The starting design is a nanobody that sits against a largely helical, acidic face of a DUF4259 domain-containing protein from Cytophagales.

Target: MASSDKYTLETAPAERWLDEWRGLGNIGFVEGTLDELLSSTHPDARLCQEALAAAEIVAAANGKPSDGLEEEFLKKTDRFDEDDVEELLDKASSAIDIIMEDSELRDRWASRPDAEDWVAALRDLQNRLK

Starting binder: QVQLVESGGGSVQAGGSLRLSCAASGSISSFSFTGWYRQAPGKQRELVAAIWGNGIIVYADFVKGRFTISRDNAKNTVYLQMNSLKPEDTAVYYCKADRTPGRGGLESGEYWGQGTQVTVSS

Backbone model:
């Protein structure tokens, strides 16, 4: 099985986002990142990669973390209100749709020989938000 | 090109207050994110407070309740009101703003100010 981590968690923007979130651990930073993506027209690759990291946190809060998510981050999701997580599931899934359909990140991947692995990783993440 | 200029730093006694300002050379309504970060000597830069374009505000656990972030779109300025200051708050404070494509037709970017020193003595 292809690991999704290298497409959602192990990019430089995602790692920086996770480092910032490590010092906070609050759901507002996750929601703010997702809302920024949702309000963007043709979001740039940096924001897309930050939003994918945020979506991985939502998936973890939904009880479906990536195997590669560090335990420290998973534990921080225990602070999230269940109702807030449910609201973020739809936002995260919608953000992934935009990333796959109309983004600078999609444009980068469209010509690459491993584009199908990238799409599969994003679809896997989206399934974990259900 | 956007410029961010911080002001309002200085030296105060513990328990004192300071108000930091971050003036933008362009409209702050075009920013998707504005935030205050701080860096003490020998430590990594850390987020203190942030406000998104949609009005979501976050604070680091260590400063919540003592500091308040706000913005004034008419003055293109973001503020950090800092009360009940502690020696541990001593750091250089930086303003950051992000812009995403599709906001006002402007290019995306991450912009930082030069920093303003805050020193809190016991």
């Amino acid at each position: 099985m292809a690991s999704s981590d290298k497409y959602t968690l192990e990019t430089a923007p995602a790692e920086r986002w996770l480092d910032e979130w490590r010092g906070l651990g609050n759901i507002g930073f996750v929601e703010g990142t997702l809302d920024e993506l949702l309000s963007s027209t043709h979001p740039d690759a940096r924001l897309c990669q930050e939003a994918l990291a945020a979506a991985e946190i939502v998936a973890a809060a939904n009880g479906k973390p990536s195997d590669g998510l560090e335990e420290e981050f998973l534990k921080k999701t225990d602070r999230f209100d269940e109702d807030d997580v449910e609201e973020l599931l739809d936002k995260a899934s919608s953000a992934i749709d935009i990333i796959m359909e109309d983004s600078e990140l999609r444009d980068r991947w469209a010509s690459r020989p491993d584009a199908e692995d990238w799409v599969a990783a994003l679809r896997d993440l989206q399934n974990r938000l259900k | 090109q956007v410029q961010l200029v911080e002001s309002g730093g200085g030296s105060v006694q513990a328990g004192g207050s300071l108000r930091l300002s971050c003036a933008a050379s362009g409209s702050i309504s075009s920013f998707s994110f504005t935030g205050w970060y701080r860096q003490a000597p020998g430590k990594q830069r850390e987020l203190v407070a942030a406000i998104w374009g949609n009005g979501i505000i976050v604070y680091a656990d260590f400063v919540k309740g003592r500091f308040t972030i706000s913005r004034d779109n008419a003055k293109n300025t973001v503020y950090l009101q800092m009360n009940s200051l502690k020696p541990e708050d001593t750091a250089v404070y930086y303003c950051k703003a992000d812009r995403t494509p599709g906001r006002g037709g402007l290019e995306s970017g991450e912009y930082w100010g030069q920093g303003t020193q805050v020193t809190v003595s016991s």

The binder's CDR2 loop lies along target residues G28 to E36, its framework meets target E20, L24 and F29, and CDR3 reaches toward target E36, P43, D44 and R46. Numbering is sequential along each chain, not by an antibody scheme. All structures and binding effects are computed, and none has been measured. Each candidate makes swaps in the baseline, the best binder so far.

## Candidate 1: S108K

S108, in CDR3, hydrogen-bonds to target D44. With S108K, is predicted binding tighter, looser or the same?

About the same, so serine stays. Lysine finds no steady partner, suggesting that the hydrogen bond matters little.

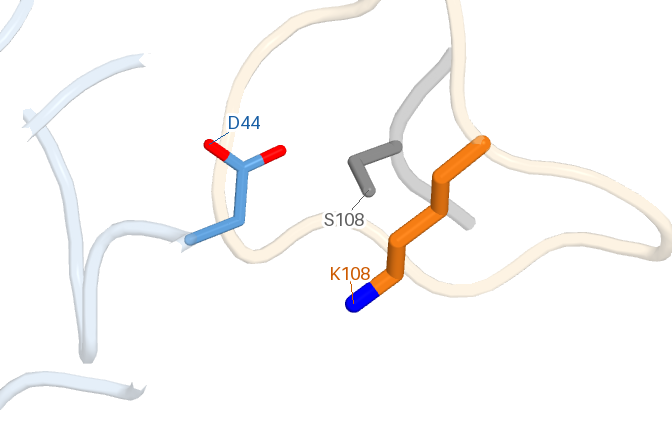
S108K beside target D44, with the old side chain gray, the new one orange and target residues blue. Only one of the repeated predictions is pictured each time, with dashes for its possible hydrogen bonds; a bond that most other predictions lack is treated as absent in the text.

## Candidate 2: T100V

T100, in CDR3, rests against target E36. Could T100V cost the binder some grip?

No, the predicted grip tightens, and this becomes the baseline. Valine keeps that contact and adds target S40 and L47. Trading a hydroxyl for a methyl probably suits the nonpolar leucine.

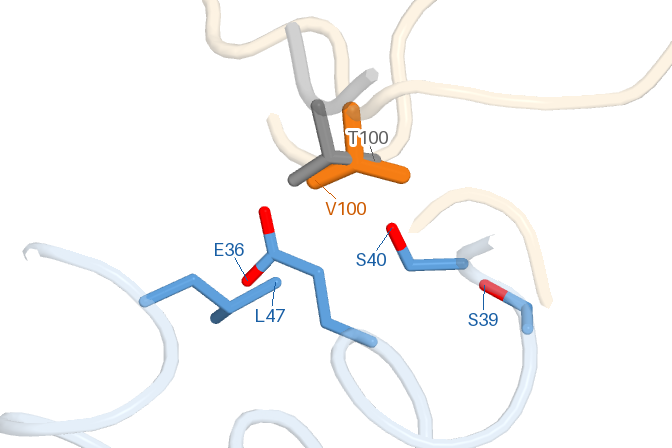
T100V with target E36, S40 and L47.

## Candidate 3: W52F/N54S/R103P

In CDR2, W52 covers target F29, G32 and E36 and hydrogen-bonds to the G32 backbone, while N54 hydrogen-bonds to target D35. R103, in CDR3, has no steady partner. Is W52F/N54S/R103P worse at binding than the baseline?

No, it is predicted to be better, and all three swaps carry forward. F52 covers the same residues without the hydrogen bond, S54 bonds to and nestles against target D35, and P103 grazes target T41. Binder V58 loses target N26, and V100 loses target E36. CDR2 may fit more snugly, but this candidate cannot separate the swaps' contributions.

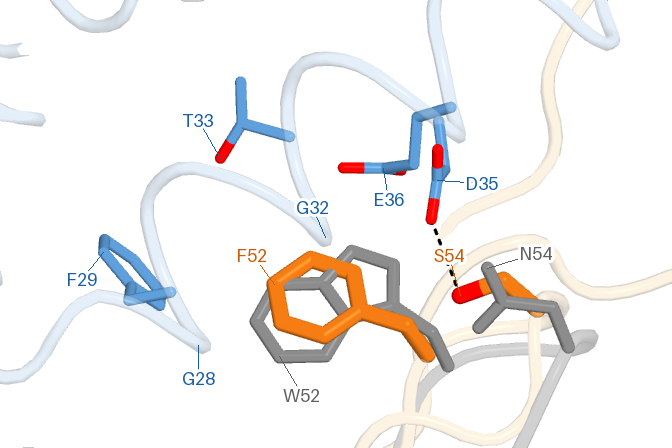
W52F/N54S with target F29, G32, D35 and E36.

## Candidate 4: S32N/F52L/G102F

S32, in CDR1, hydrogen-bonds to target E36, F52 covers target F29, G32 and E36, and G102, in CDR3, brushes target T41. Does S32N/F52L/G102F tighten binding, loosen it or leave it alone?

Modelled binding is far looser, and the baseline stands. No reliable pose emerges, so contacts cannot explain the loss.

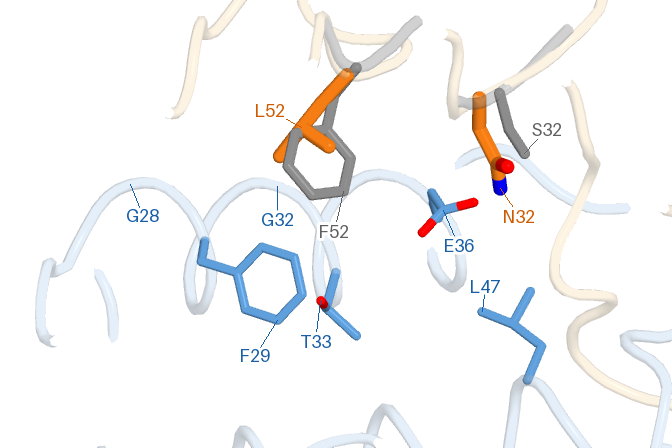
F52L/S32N laid onto the baseline pose, near target F29, G32 and E36.

## Candidate 5: S54Y/P101F/G102S

S54 hydrogen-bonds to target D35. In CDR3, P101 bonds backbone to backbone with target T41, which G102 brushes. Could S54Y/P101F/G102S weaken the grip?

Yes, the predicted grip loosens greatly, and the swaps are dropped. Y54 leans on target S39 instead, F101 only skims target S39 to T41, and S102 has no steady contact. V100 also loses target S40. The bulky rings may displace both loops.

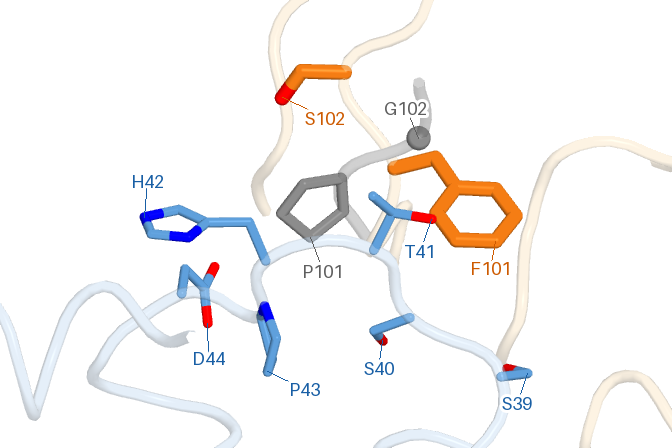
P101F/G102S along target S39 to D44.

## Candidate 6: S32N/S54T/I56M

S32 and S54 hydrogen-bond to target E36 and D35 respectively, and I56, in CDR2, lies against target G28 and E31. Does S32N/S54T/I56M bind worse than the baseline?

Yes, it is computed to be far worse and is discarded. Each new residue keeps those neighbours, but the serines' hydrogen bonds vanish. The backbones of binder T54 and Y59 bond to target E36 and N26 respectively, while binder D61 loses its backbone bond to target G23 and V100 leaves target S40. Larger side chains may shift the binder's seating.

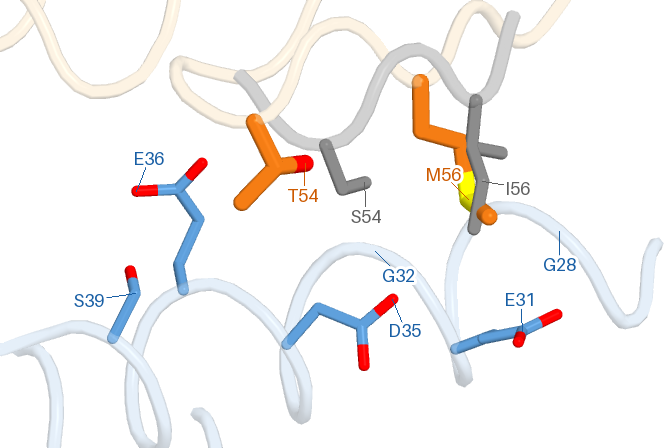
I56M/S54T with target G28, E31, D35 and E36.

## Candidate 7: F52S/S54N/I56R

F52 covers the patch around target G32, S54 bonds to target D35, and I56 meets target G28 and E31. What is the verdict on F52S/S54N/I56R: tighter, looser or the same?

Far looser, by prediction, so the baseline holds. There is no dependable pose to inspect, though losing nonpolar packing in CDR2 is a plausible cause.

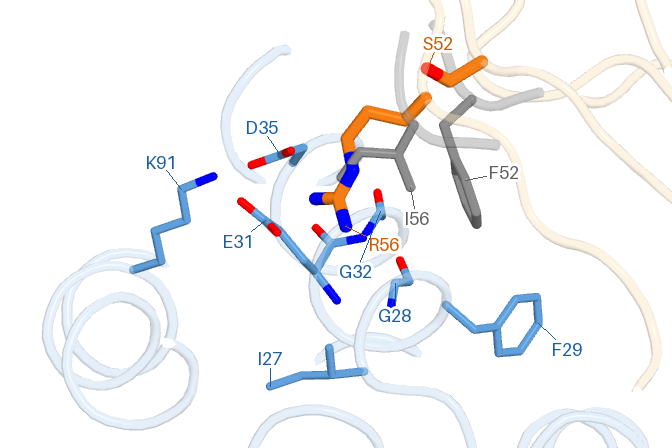
I56R/F52S laid onto the baseline pose, near target G28, F29, E31 and G32.

## Candidate 8: D98K

D98, in CDR3, lies near target E36, which is also negative. Could D98K cost some grip?

No, the modelled grip tightens, making this the baseline. K98 forms salt bridges with target E36 and E50, and binder E110 pairs with target R46. Turning repulsion into attraction probably explains the gain.

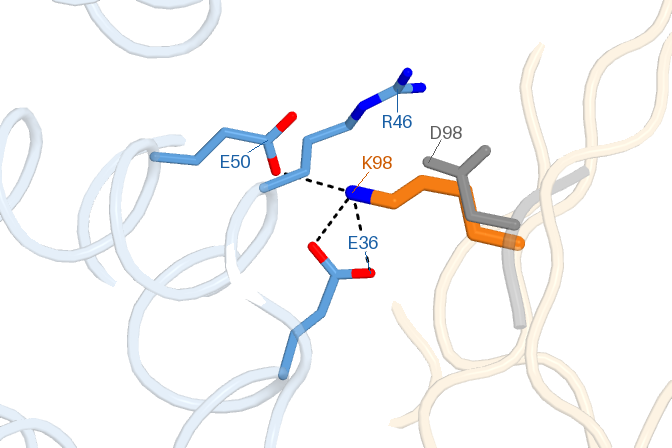
D98K with target E36, R46 and E50.

## Candidate 9: F52W

F52 rests on target F29, G32 and E36. Is F52W, which restores the original residue, worse at binding than the baseline?

Yes, it is predicted to be worse, so phenylalanine stays. Tryptophan adds hydrogen bonds to target G32 and E36, but binder V58 loses target F29 and binder D61 loses target G23. The larger ring may pry other parts of the interface apart.

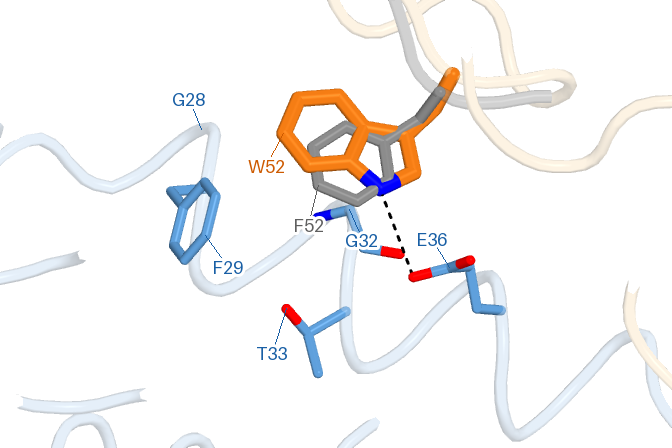
F52W with target F29, G32 and E36.

## Candidate 10: K98R

K98 pairs with target E36 and E50. Does K98R make binding tighter, looser or no different?

Predicted binding is about the same, and lysine is kept. Arginine bridges only to target E36, suggesting that positive charge near that residue is what counts.

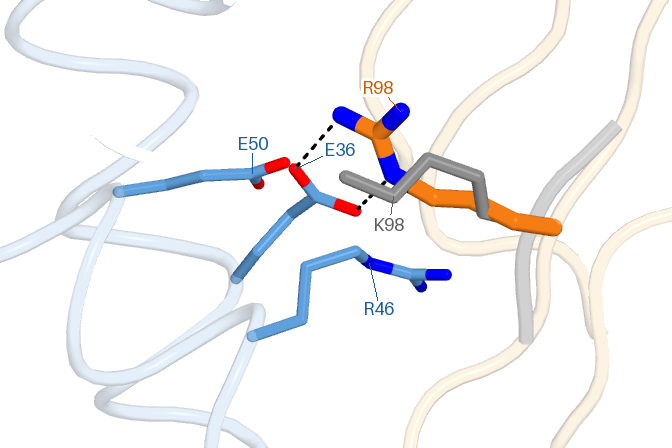
K98R with target E36, R46 and E50.

## Candidate 11: S32D

S32 touches and hydrogen-bonds to target E36. Might S32D loosen the binder's hold?

No, the expected hold is much as before, and the baseline is unchanged. Aspartate only grazes target E36 and S39. The hydrogen bond seems dispensable, and such light contact may limit repulsion.

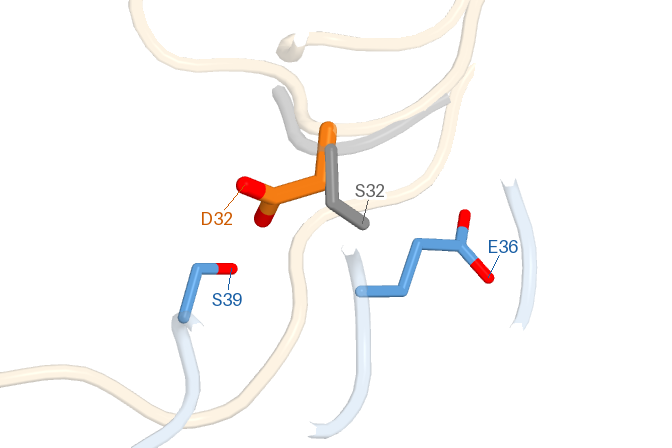
S32D with target E36 and S39.

## Candidate 12: P103K

P103 lightly touches target T41. Is P103K a poorer binder than the baseline?

No, it is modelled as roughly equivalent, and proline remains. Lysine skims target S39, and V100 regains target E36. Position 103 appears peripheral.

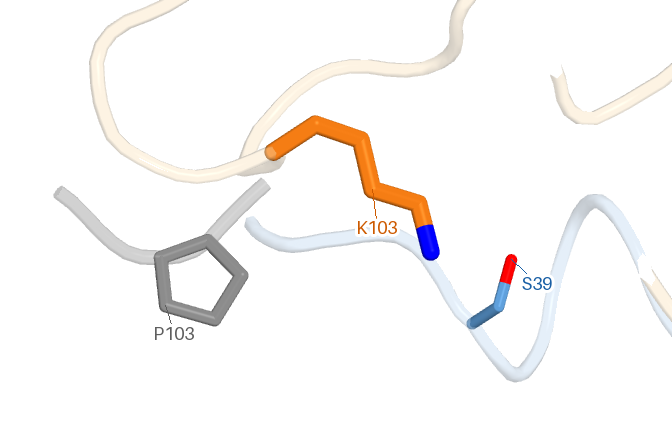
P103K near target S39, with the old binder laid onto the new pose.

## Candidate 13: S108Y

In the current baseline, S108 has no steady target contact. Is binding tighter, looser or the same with S108Y?

It is computed to be about the same, so the swap is not kept. Tyrosine lies against target D44 and R46 and hydrogen-bonds to the latter. Why these contacts bring no gain is unclear.

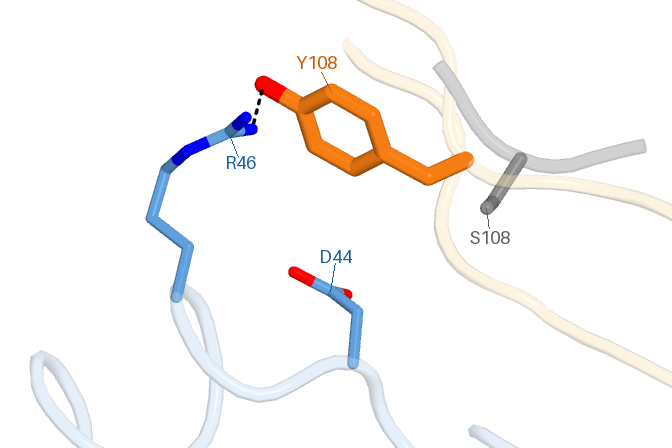
S108Y with target D44 and R46.

## Candidate 14: F52G

The F52 ring sits over target F29, G32 and E36. Could F52G cost some grip?

Yes, the predicted grip loosens sharply, and the swap is rejected. No trustworthy pose is found. Removing the side chain probably leaves that patch uncovered.

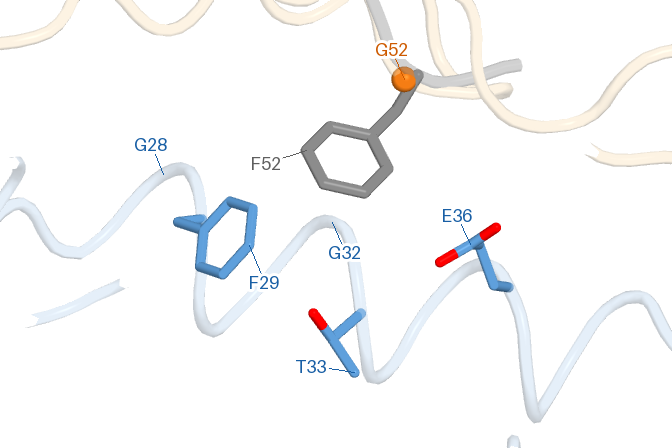
F52G laid onto the baseline pose, near target F29, G32 and E36.

## Candidate 15: F52L

F52L puts another nonpolar side chain in place of the ring touching target F29, G32 and E36. Does it bind worse than the baseline?

Yes, far worse in the model, with no reliable pose, so F52 stays. Hydrophobicity alone seems insufficient, and a flat ring may fit best over the target's glycine. This swap alone could account for the loss in candidate 4.

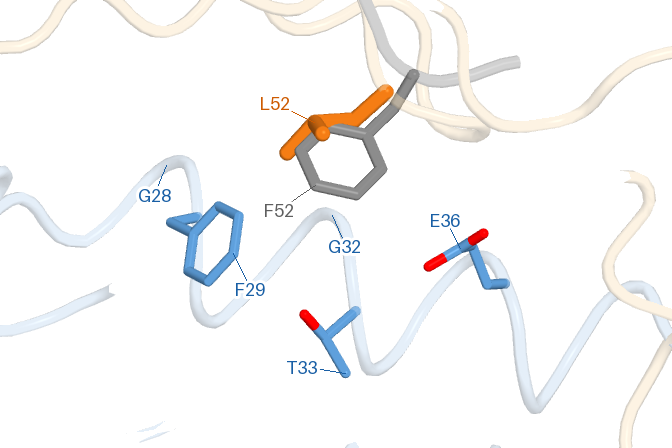
F52L laid onto the baseline pose, near target F29, G32 and E36.

## What the predictions favor

The best design is candidate 8, carrying W52F/N54S/D98K/T100V/R103P. It is predicted to bind far better than the start, with a confidently modelled interface.

Final binder: QVQLVESGGGSVQAGGSLRLSCAASGSISSFSFTGWYRQAPGKQRELVAAIFGSGIIVYADFVKGRFTISRDNAKNTVYLQMNSLKPEDTAVYYCKAKRVPGPGGLESGEYWGQGTQVTVSS

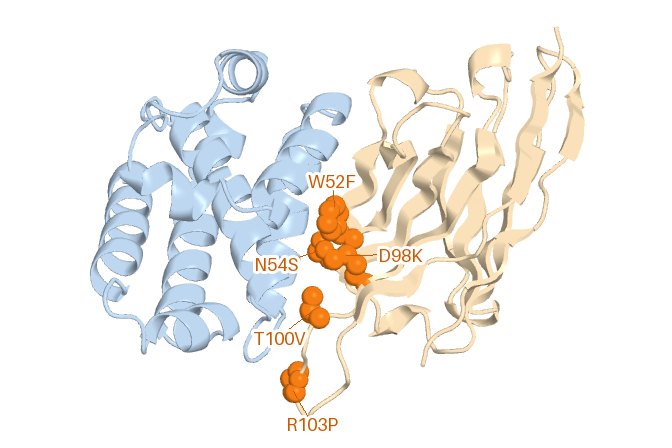
The final complex, with the target pale blue, the binder pale orange and changed side chains as orange spheres.

The predictions favor phenylalanine at binder position 52 over target F29 and G32, a positive side chain at 98 near target E36, and valine at 100 against target S40 and L47. The best design also has a small serine at 54, isoleucine at 56 and proline at 101, although these positions were only changed alongside others. Binder Y37, L47, V58, D61 and E110 make supporting contacts and were never varied.

Single swaps at 32, 103 and 108 change little, even when they add contacts. The predictions disfavor glycine, leucine and, less severely, tryptophan at 52, as well as aspartate at 98 and combined swaps that enlarge residue 54 along with 56 or 101.